# Design review: a helical minibinder against a soluble lytic murein transglycosylase

The starting design was a 65-residue minibinder that presented three helices to a bacterial soluble lytic murein transglycosylase.

Target sequence: MAELEGVIKSQRSSMNIESLRQYNIVRISAIISQYNRTMPGPMKYDIAREIYDASLLHTSLDVHLVCAIITYETNGTWNPELISSEGAMGLMQVMPITGMYIARSMHLNWVTPDEILLNPIHNIRIGARYLAALIDLYGVDGALAARRVGEWRASLWIKGGHRSGTLPEDVQKYMNDILKQYEALKQFKG

Starting binder: MKYSDKQREKLKEEVRDIYAFVLATSRDSKERDKEIELIYEVAKDFGIDPDESKEQLKFAKKILE

Here is the predicted structure of the unmutated complex.
């Protein structure tokens, strides 16, 4: 009786954990579908799973913030092969030297920036690791500033107590637009 | 890869920012020196020569002051 009840309780706990995991992955998949309707379902699931797993690995990350950044940086397309005119690559728009350095520090095999940063799974792993480290150092606002203007200029702003006069107005708009998207996605019902 | 003069300046700024990241995140001097050398090798693949990389490291160190 007690042994059987223990087994049933353990199985229910395992099912609840897996159900919660699948619920979160399906929810992120629904966010992706809002923006990219042509992405194959298996790829969408894999991307959603990687975003969820990144939030488990890096407790400073919120999945909605990651999705807001991807949405903004890809201009709402969620195109995993996007390369900007300035060379930023993939879903999280990772700059190529940054991406190559992070990949090598993670002991990933590296052949070319395209091979790593246009692969949506590698792009998210690398971009999320970098984003999480920036958030740990500077908070969310400082991390967004660092993504936009680079860590050197963002550090000057942080040292100056976040005075608006040290960052251009377009950078402040970038930060505010992403944070607005972030709040909107937290309310999204898939 | 071929880069315009404008693109090359942005690549140098990227190297500076990566050094700032390493200086802020490394836990001891041995790990830091290993990461600094890795950045040097990565930057070389993008046409940023050793003197250019050392200059960017100097700029990055000013953040810690």
């Amino acid at each position: 009786m007690a042994e059987l009840e223990g087994v049933i309780k353990s199985q229910r706990s395992s099912m609840n954990i897996e159900s919660l995991r699948q619920y979160n992955i399906v929810r992120i998949s629904a966010i992706i579908s809002q923006y990219n309707r042509t992405m194959p379902g298996p790829m969408k699931y894999d991307i959603a799973r990687e975003i969820y797993d990144a939030s488990l690995l890096h407790t400073s990350l919120d999945v909605h913030l990651v999705c807001a950044i991807i949405t903004y940086e890809t201009n709402g397309t969620w195109n995993p092969e996007l390369i900007s005119s300035e060379g930023a690559m993939g879903l999280m728009q990772v700059m190529p030297i940054t991406g190559m350095y992070i990949a090598r520090s993670m002991h990933l095999n590296w052949v070319t920036p395209d091979e790593i940063l246009l692969n949506p799974i590698h792009n998210i792993r690398i971009g999320a690791r970098y984003l999480a480290a920036l958030i740990d150092l500077y908070g969310v606002d400082g991390a967004l500033a660092a993504r936009r203007v680079g860590e050197w200029r963002a550090s000057l702003w942080i040292k100056g107590g976040h005075r608006s006069g040290t960052l251009p107005e377009d950078v402040q708009k970038y930060m505010n637009d992403i944070l607005k998207q972030y709040e909107a996605l937290k309310q999204f019902k898939g | 890869m071929k880069y315009s003069d404008k693109q090359r300046e942005k690549l140098k700024e990227e190297v500076r920012d990566i050094y700032a990241f390493v200086l802020a995140t490394s836990r001891d001097s041995k790990e830091r020196d290993k990461e600094i050398e890795l950045i040097y090798e990565v930057a070389k693949d993008f046409g940023i020569d050793p003197d250019e990389s050392k200059e960017q490291l100097k700029f990055a160190k000013k953040i810690l002051e």

Binder helix 1 ran from the target's M95, I97 and T98 across to L137, E151 and W152. Helix 2 covered target P96, I97, M100, Y101 and R104, while the end of helix 3 reached W152. Throughout, residues numbered up to 65 are the binder's, and higher numbers are the target's. All structures and binding outcomes came from computer models, and none was measured.

## The surface around target E151 and W152

In trial 1, R16M was predicted to make the binder looser than the starting design. Arginine and methionine both lay against target W152, and the backbone of binder L64 gained a hydrogen bond to K159. These contacts did not explain the loss, and the start remained the incumbent.

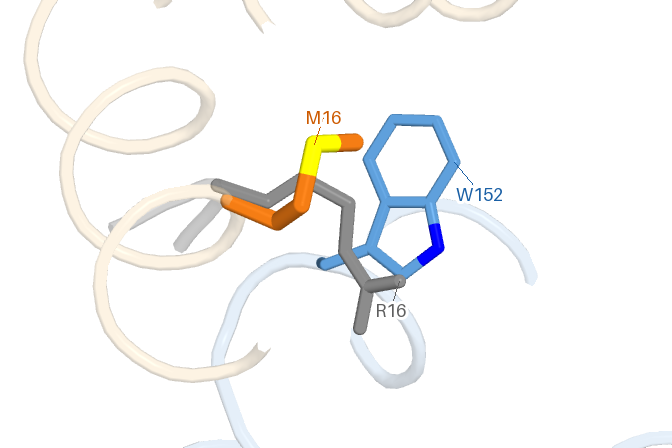
R16M beside target W152, with the old side chain in gray, the new one in orange and the target in blue. In every panel, a dashed line is a polar contact in that particular model; a bond that most other predictions lack is treated as absent in the text.

The F21H variant of trial 2 bound better in the prediction and became the incumbent. Phenylalanine had touched target Y101, Y130, A133 and E151, hydrogen bonding to E151 through its backbone. Histidine kept Y130 and E151 and made the hydrogen bond with its side chain, while binder A20 shifted from E151 to W152. A smaller, polar ring plausibly suited a site bordered by a carboxylate.

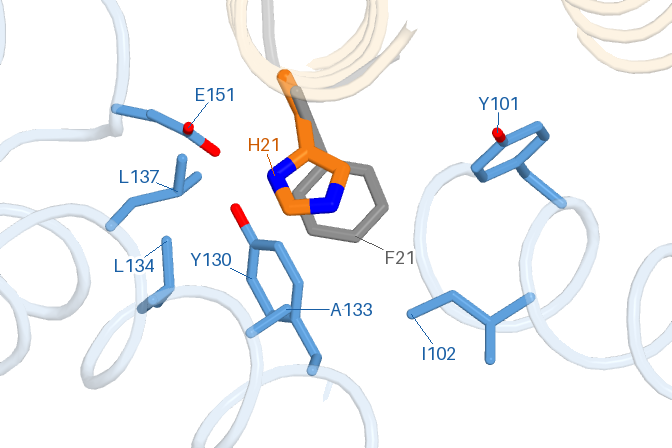
F21H among target Y101, Y130, A133 and E151.

Applied to the incumbent in trial 3, I63L was computed to be binding-neutral and was not kept. Leucine retained the contacts with target W152 and L156 and the backbone hydrogen bond to K159. It also reached S155, with no evident benefit.

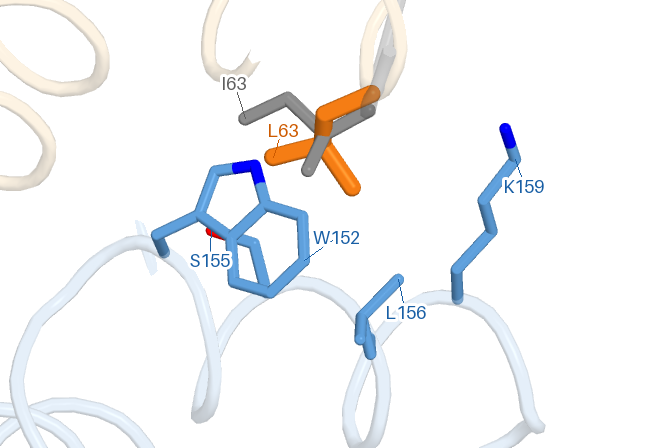
I63L with target W152, S155, L156 and K159.

In trial 4, E13M left the binder neither tighter nor looser in the model. Neither side chain engaged the target consistently, which probably explained why removing the charge mattered little. E13 stayed.

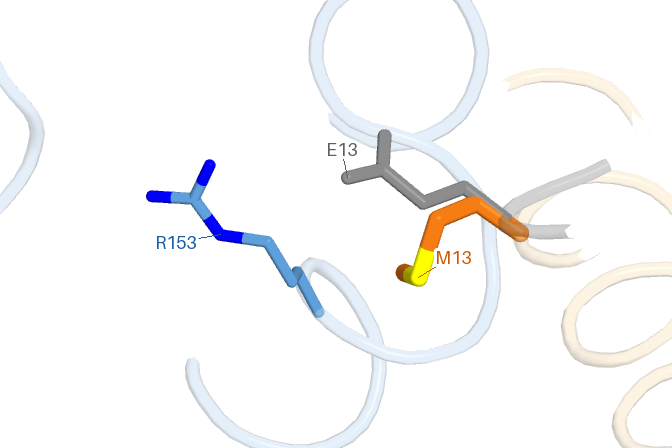
E13M with target R153.

Trial 5 repeated R16M, now alongside H21, and the variant was predicted to bind about as well as the incumbent. Methionine again took over the contact with target W152. Binder A20, A60 and L64 gained contacts while V15, I39 and F59 lost some, perhaps an even trade. The mutation was set aside, its effect apparently dependent on the surrounding sequence.

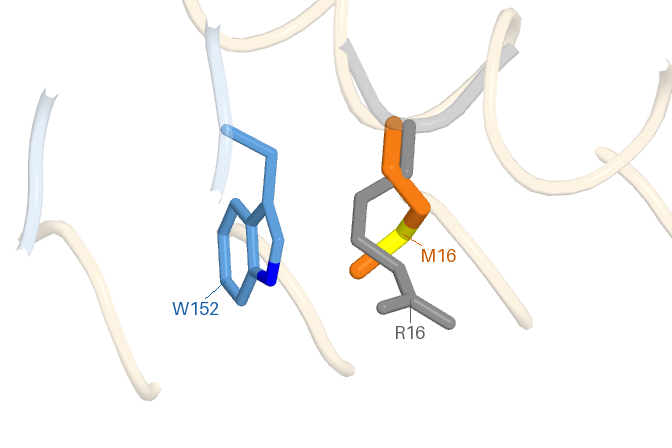
R16M next to target W152.

## Along the face from target I97 and Y101 to W152

E35D, in trial 6, was neutral for predicted binding and was not adopted. Aspartate touched and hydrogen bonded to target Y101 as glutamate had, suggesting that either length of acid could reach the tyrosine.

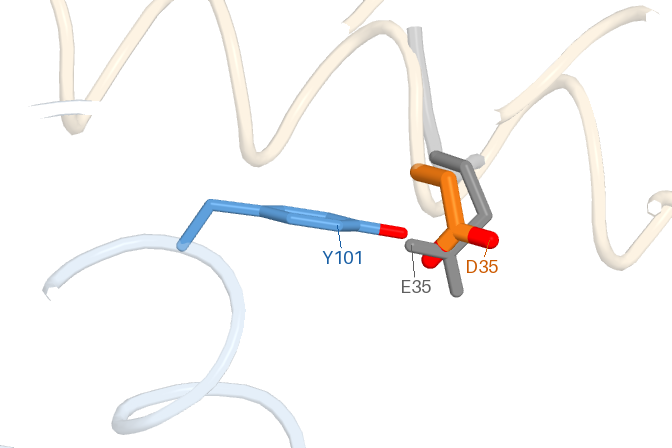
E35D beside target Y101.

In trial 7, A20P was expected to loosen binding relative to the incumbent. Proline added target E151 to alanine's contact with W152, but binder D17 lost its packing and hydrogen bond to E151, and I18 lost T98. Proline lacks a backbone amide hydrogen and probably distorted helix 1. A20 stayed.

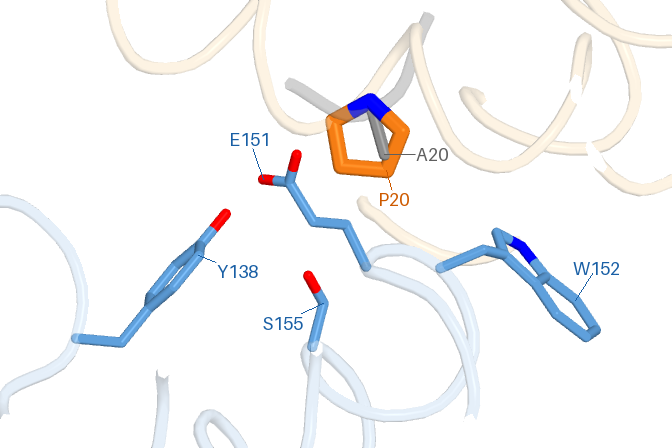
A20P with target Y138, E151, W152 and S155.

The L11F/E14F/A20G/L38M variant of trial 8 was predicted to bind far worse and was dropped. In the incumbent, L11 met target I97, E14 hydrogen bonded to I97 and T98, A20 touched W152, and L38 lay on Y101 and R104. The variant could not be placed reliably, so its contacts were unknown. Crowding near I97 or a helix weakened by glycine were possible causes, neither tested alone.

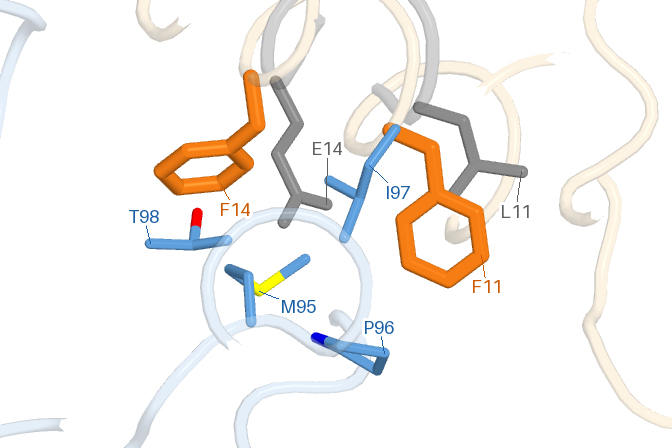
L11F/E14F with target M95, P96, I97 and T98.

In trial 9, A60F disfavored modelled binding and was discarded. Alanine had only grazed target W152, whereas phenylalanine rested against it. However, binder F59 lost its backbone hydrogen bond to W152, and E35 lost its packing against Y101. The added bulk may have shifted how the binder sat.

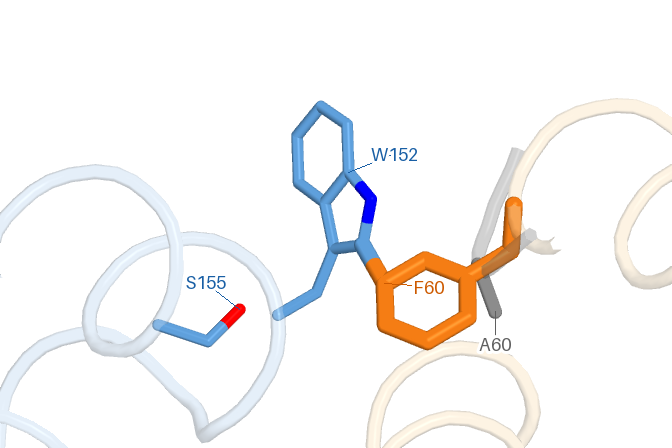
A60F beside target W152 and S155.

In trial 10, R16W/I18F/H21R/A60Q gave a far looser binder by prediction and was not kept. R21 formed a salt bridge with target E151 and a hydrogen bond to Y101, but W16 scarcely reached W152, F18 lost I97, and Q60 found no lasting partner. Binder E14 also lost its hydrogen bonds to the target backbone, and K10 its salt bridge to E86. Together, the larger side chains may have displaced helix 1.

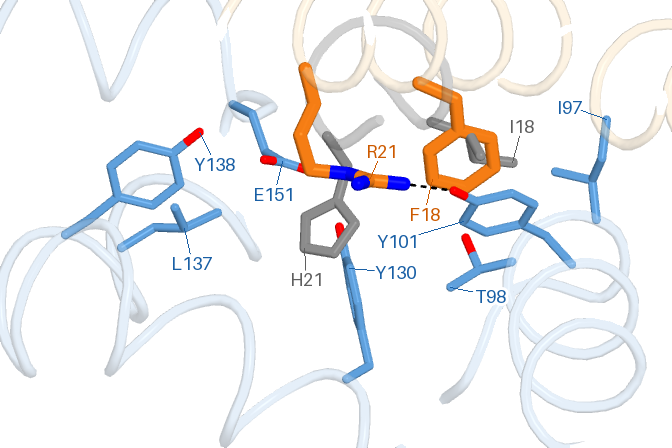
I18F/H21R among target I97, T98, Y101, L137 and E151.

## The patch from target M95 to R104

The L38F variant of trial 11 was computed to bind about as well as the incumbent, which was retained. Phenylalanine covered target Y101 and R104 as leucine had. Binder V15 lost I97, V42 lost R104, and D45 lost its salt bridge to R104, so the ring seemed to fit at its neighbors' expense.

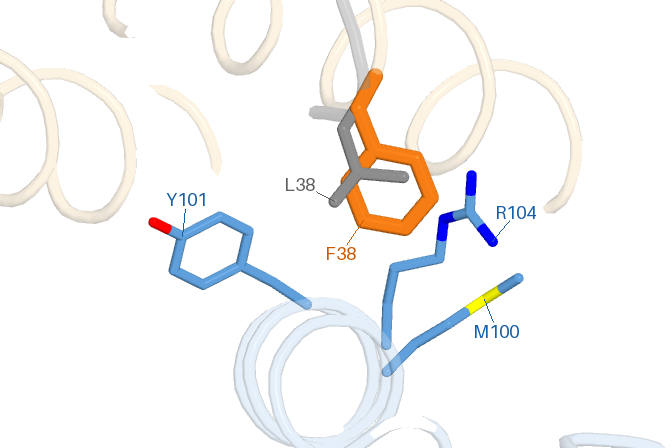
L38F with target M100, Y101 and R104.

Applied in trial 12, E14H favored predicted binding and was carried forward. Glutamate had touched target M95, P96 and I97 and hydrogen bonded to the backbone of I97 and T98 and to the T98 side chain. Histidine kept only the packing against M95 and I97. Binder K10 lost its salt bridge, and V15 and I18 also gave up contacts. The contacts did not explain the gain, though a neutral ring may have cost less to bury than a carboxylate.

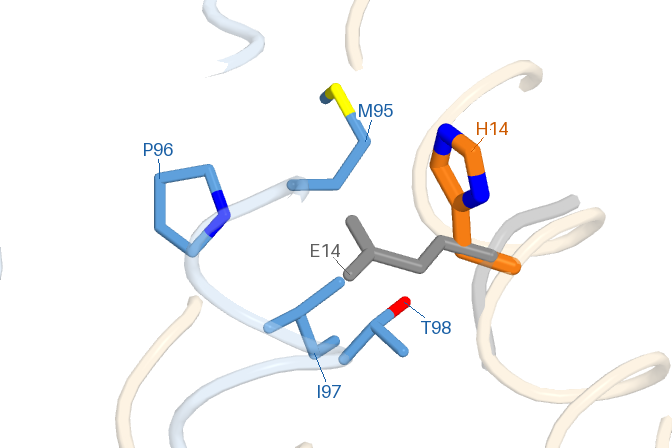
E14H beside target M95, P96, I97 and T98.

In trial 13, R16Q/A24S/E35D/V42I was predicted to make the binder much looser and was rejected. Q16 hydrogen bonded to target W152 where arginine had packed, S24 kept L137, and I42 added I97. D35 held Y101 but lacked the hydrogen bond to S105 that E35 made in this incumbent, and binder D17, L38 and D45 lost some packing. E35D alone had been neutral in an earlier incumbent, which hinted at the other mutations or the combination.

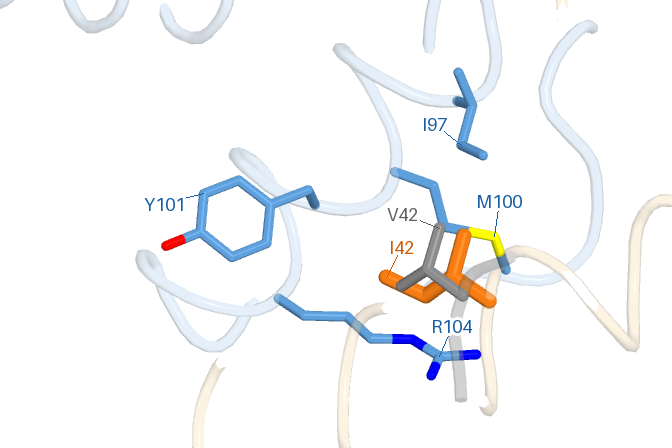
V42I among target I97, M100, Y101 and R104.

## The edge near target Y138 and S155

Trial 14 returned to I63L, now alongside H14, and the variant bound about equally in the model. Leucine again added target S155 while preserving isoleucine's contacts, suggesting that the two were interchangeable here. The incumbent stood.

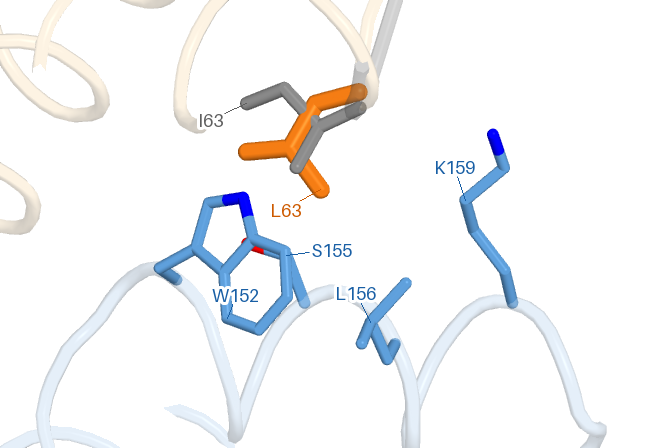
I63L next to target W152, S155, L156 and K159.

In trial 15, I18L/A20I/A24R/I63L favored computed binding, and all four mutations entered the incumbent. Where A24 had touched only target L137, arginine also lay against Y138 and hydrogen bonded to Y138 and S155. I20 added E151 to the W152 contact, L18 traded I97 for T98, and L63 traded L156 for S155. Binder F59 lost its backbone hydrogen bond to W152. Since I63L alone had been neutral, filling out helix 1 was the likelier cause, but no single mutation could be credited.

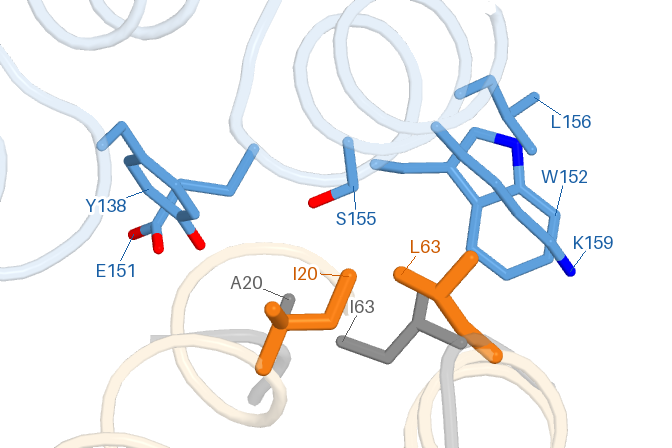
A20I/I63L with target Y138, E151, W152 and S155.

## Binder helix 2 and its surroundings

In trial 16, V22I/R24L/L38I/F46E made the modelled binder far looser and was dropped. I22 and I38 kept their predecessors' partners. L24 still touched target L137 and Y138 but could not supply arginine's hydrogen bonds. E46 retained I97 but lost P96 and M100, placing a charge on a nonpolar patch. Either change could have outweighed the packing gained by binder L18 and V42.

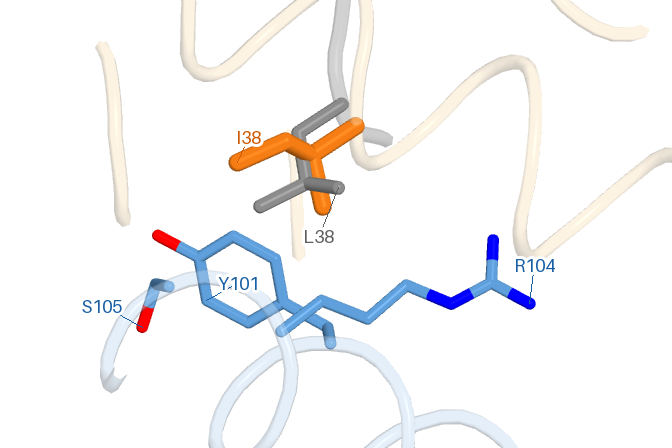
L38I beside target Y101, R104 and S105.

The D45E variant of trial 17 was expected to bind about as well as the incumbent and was not adopted. Both acids touched target M100 and formed a salt bridge with R104, so the extra length apparently added nothing.

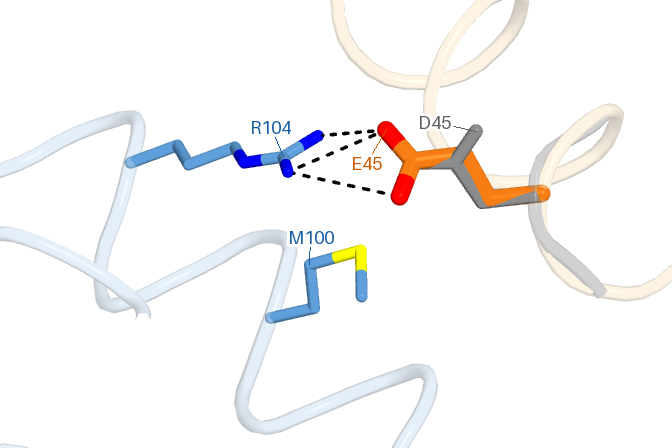
D45E with target M100 and R104.

## The interface as a whole

The best design came from trial 15 and carried E14H/I18L/A20I/F21H/A24R/I63L. It was predicted to bind far better than the start, with a confidently modelled interface.

Final binder: MKYSDKQREKLKEHVRDLYIHVLRTSRDSKERDKEIELIYEVAKDFGIDPDESKEQLKFAKKLLE

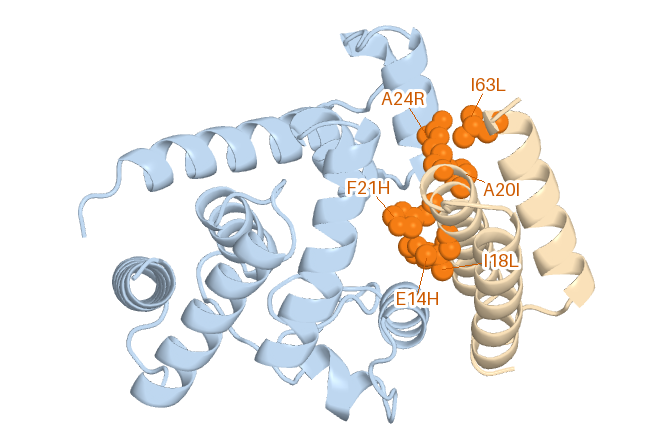
The final complex, with the target in pale blue, the binder in pale orange and side chains that differ from the start as orange spheres.

On binder helix 1, the predictions favored histidine at 14, against target M95 and I97, and at 21, hydrogen bonding to E151. Each helped as a single mutation. Aliphatic side chains at 18 and 20 and an arginine at 24, reaching Y138 and S155, were favored only within a group. Binder D17 held the backbone of E151 and W152 but was never varied.

On helix 2, the favored design covered target P96, I97, M100 and Y101 with nonpolar side chains at 38, 42 and 46. Acids at 35 and 45 met Y101 and R104, and either length served in single mutations. On helix 3, isoleucine and leucine at 63 suited W152 about equally.

The predictions disfavored proline at 20 and phenylalanine at 60, and gave no reason to replace R16. Combinations that put phenylalanines near target I97, or replaced both R24 and F46, fared far worse. So did the mild-looking R16Q/A24S/E35D/V42I, and in none of these was the cause isolated.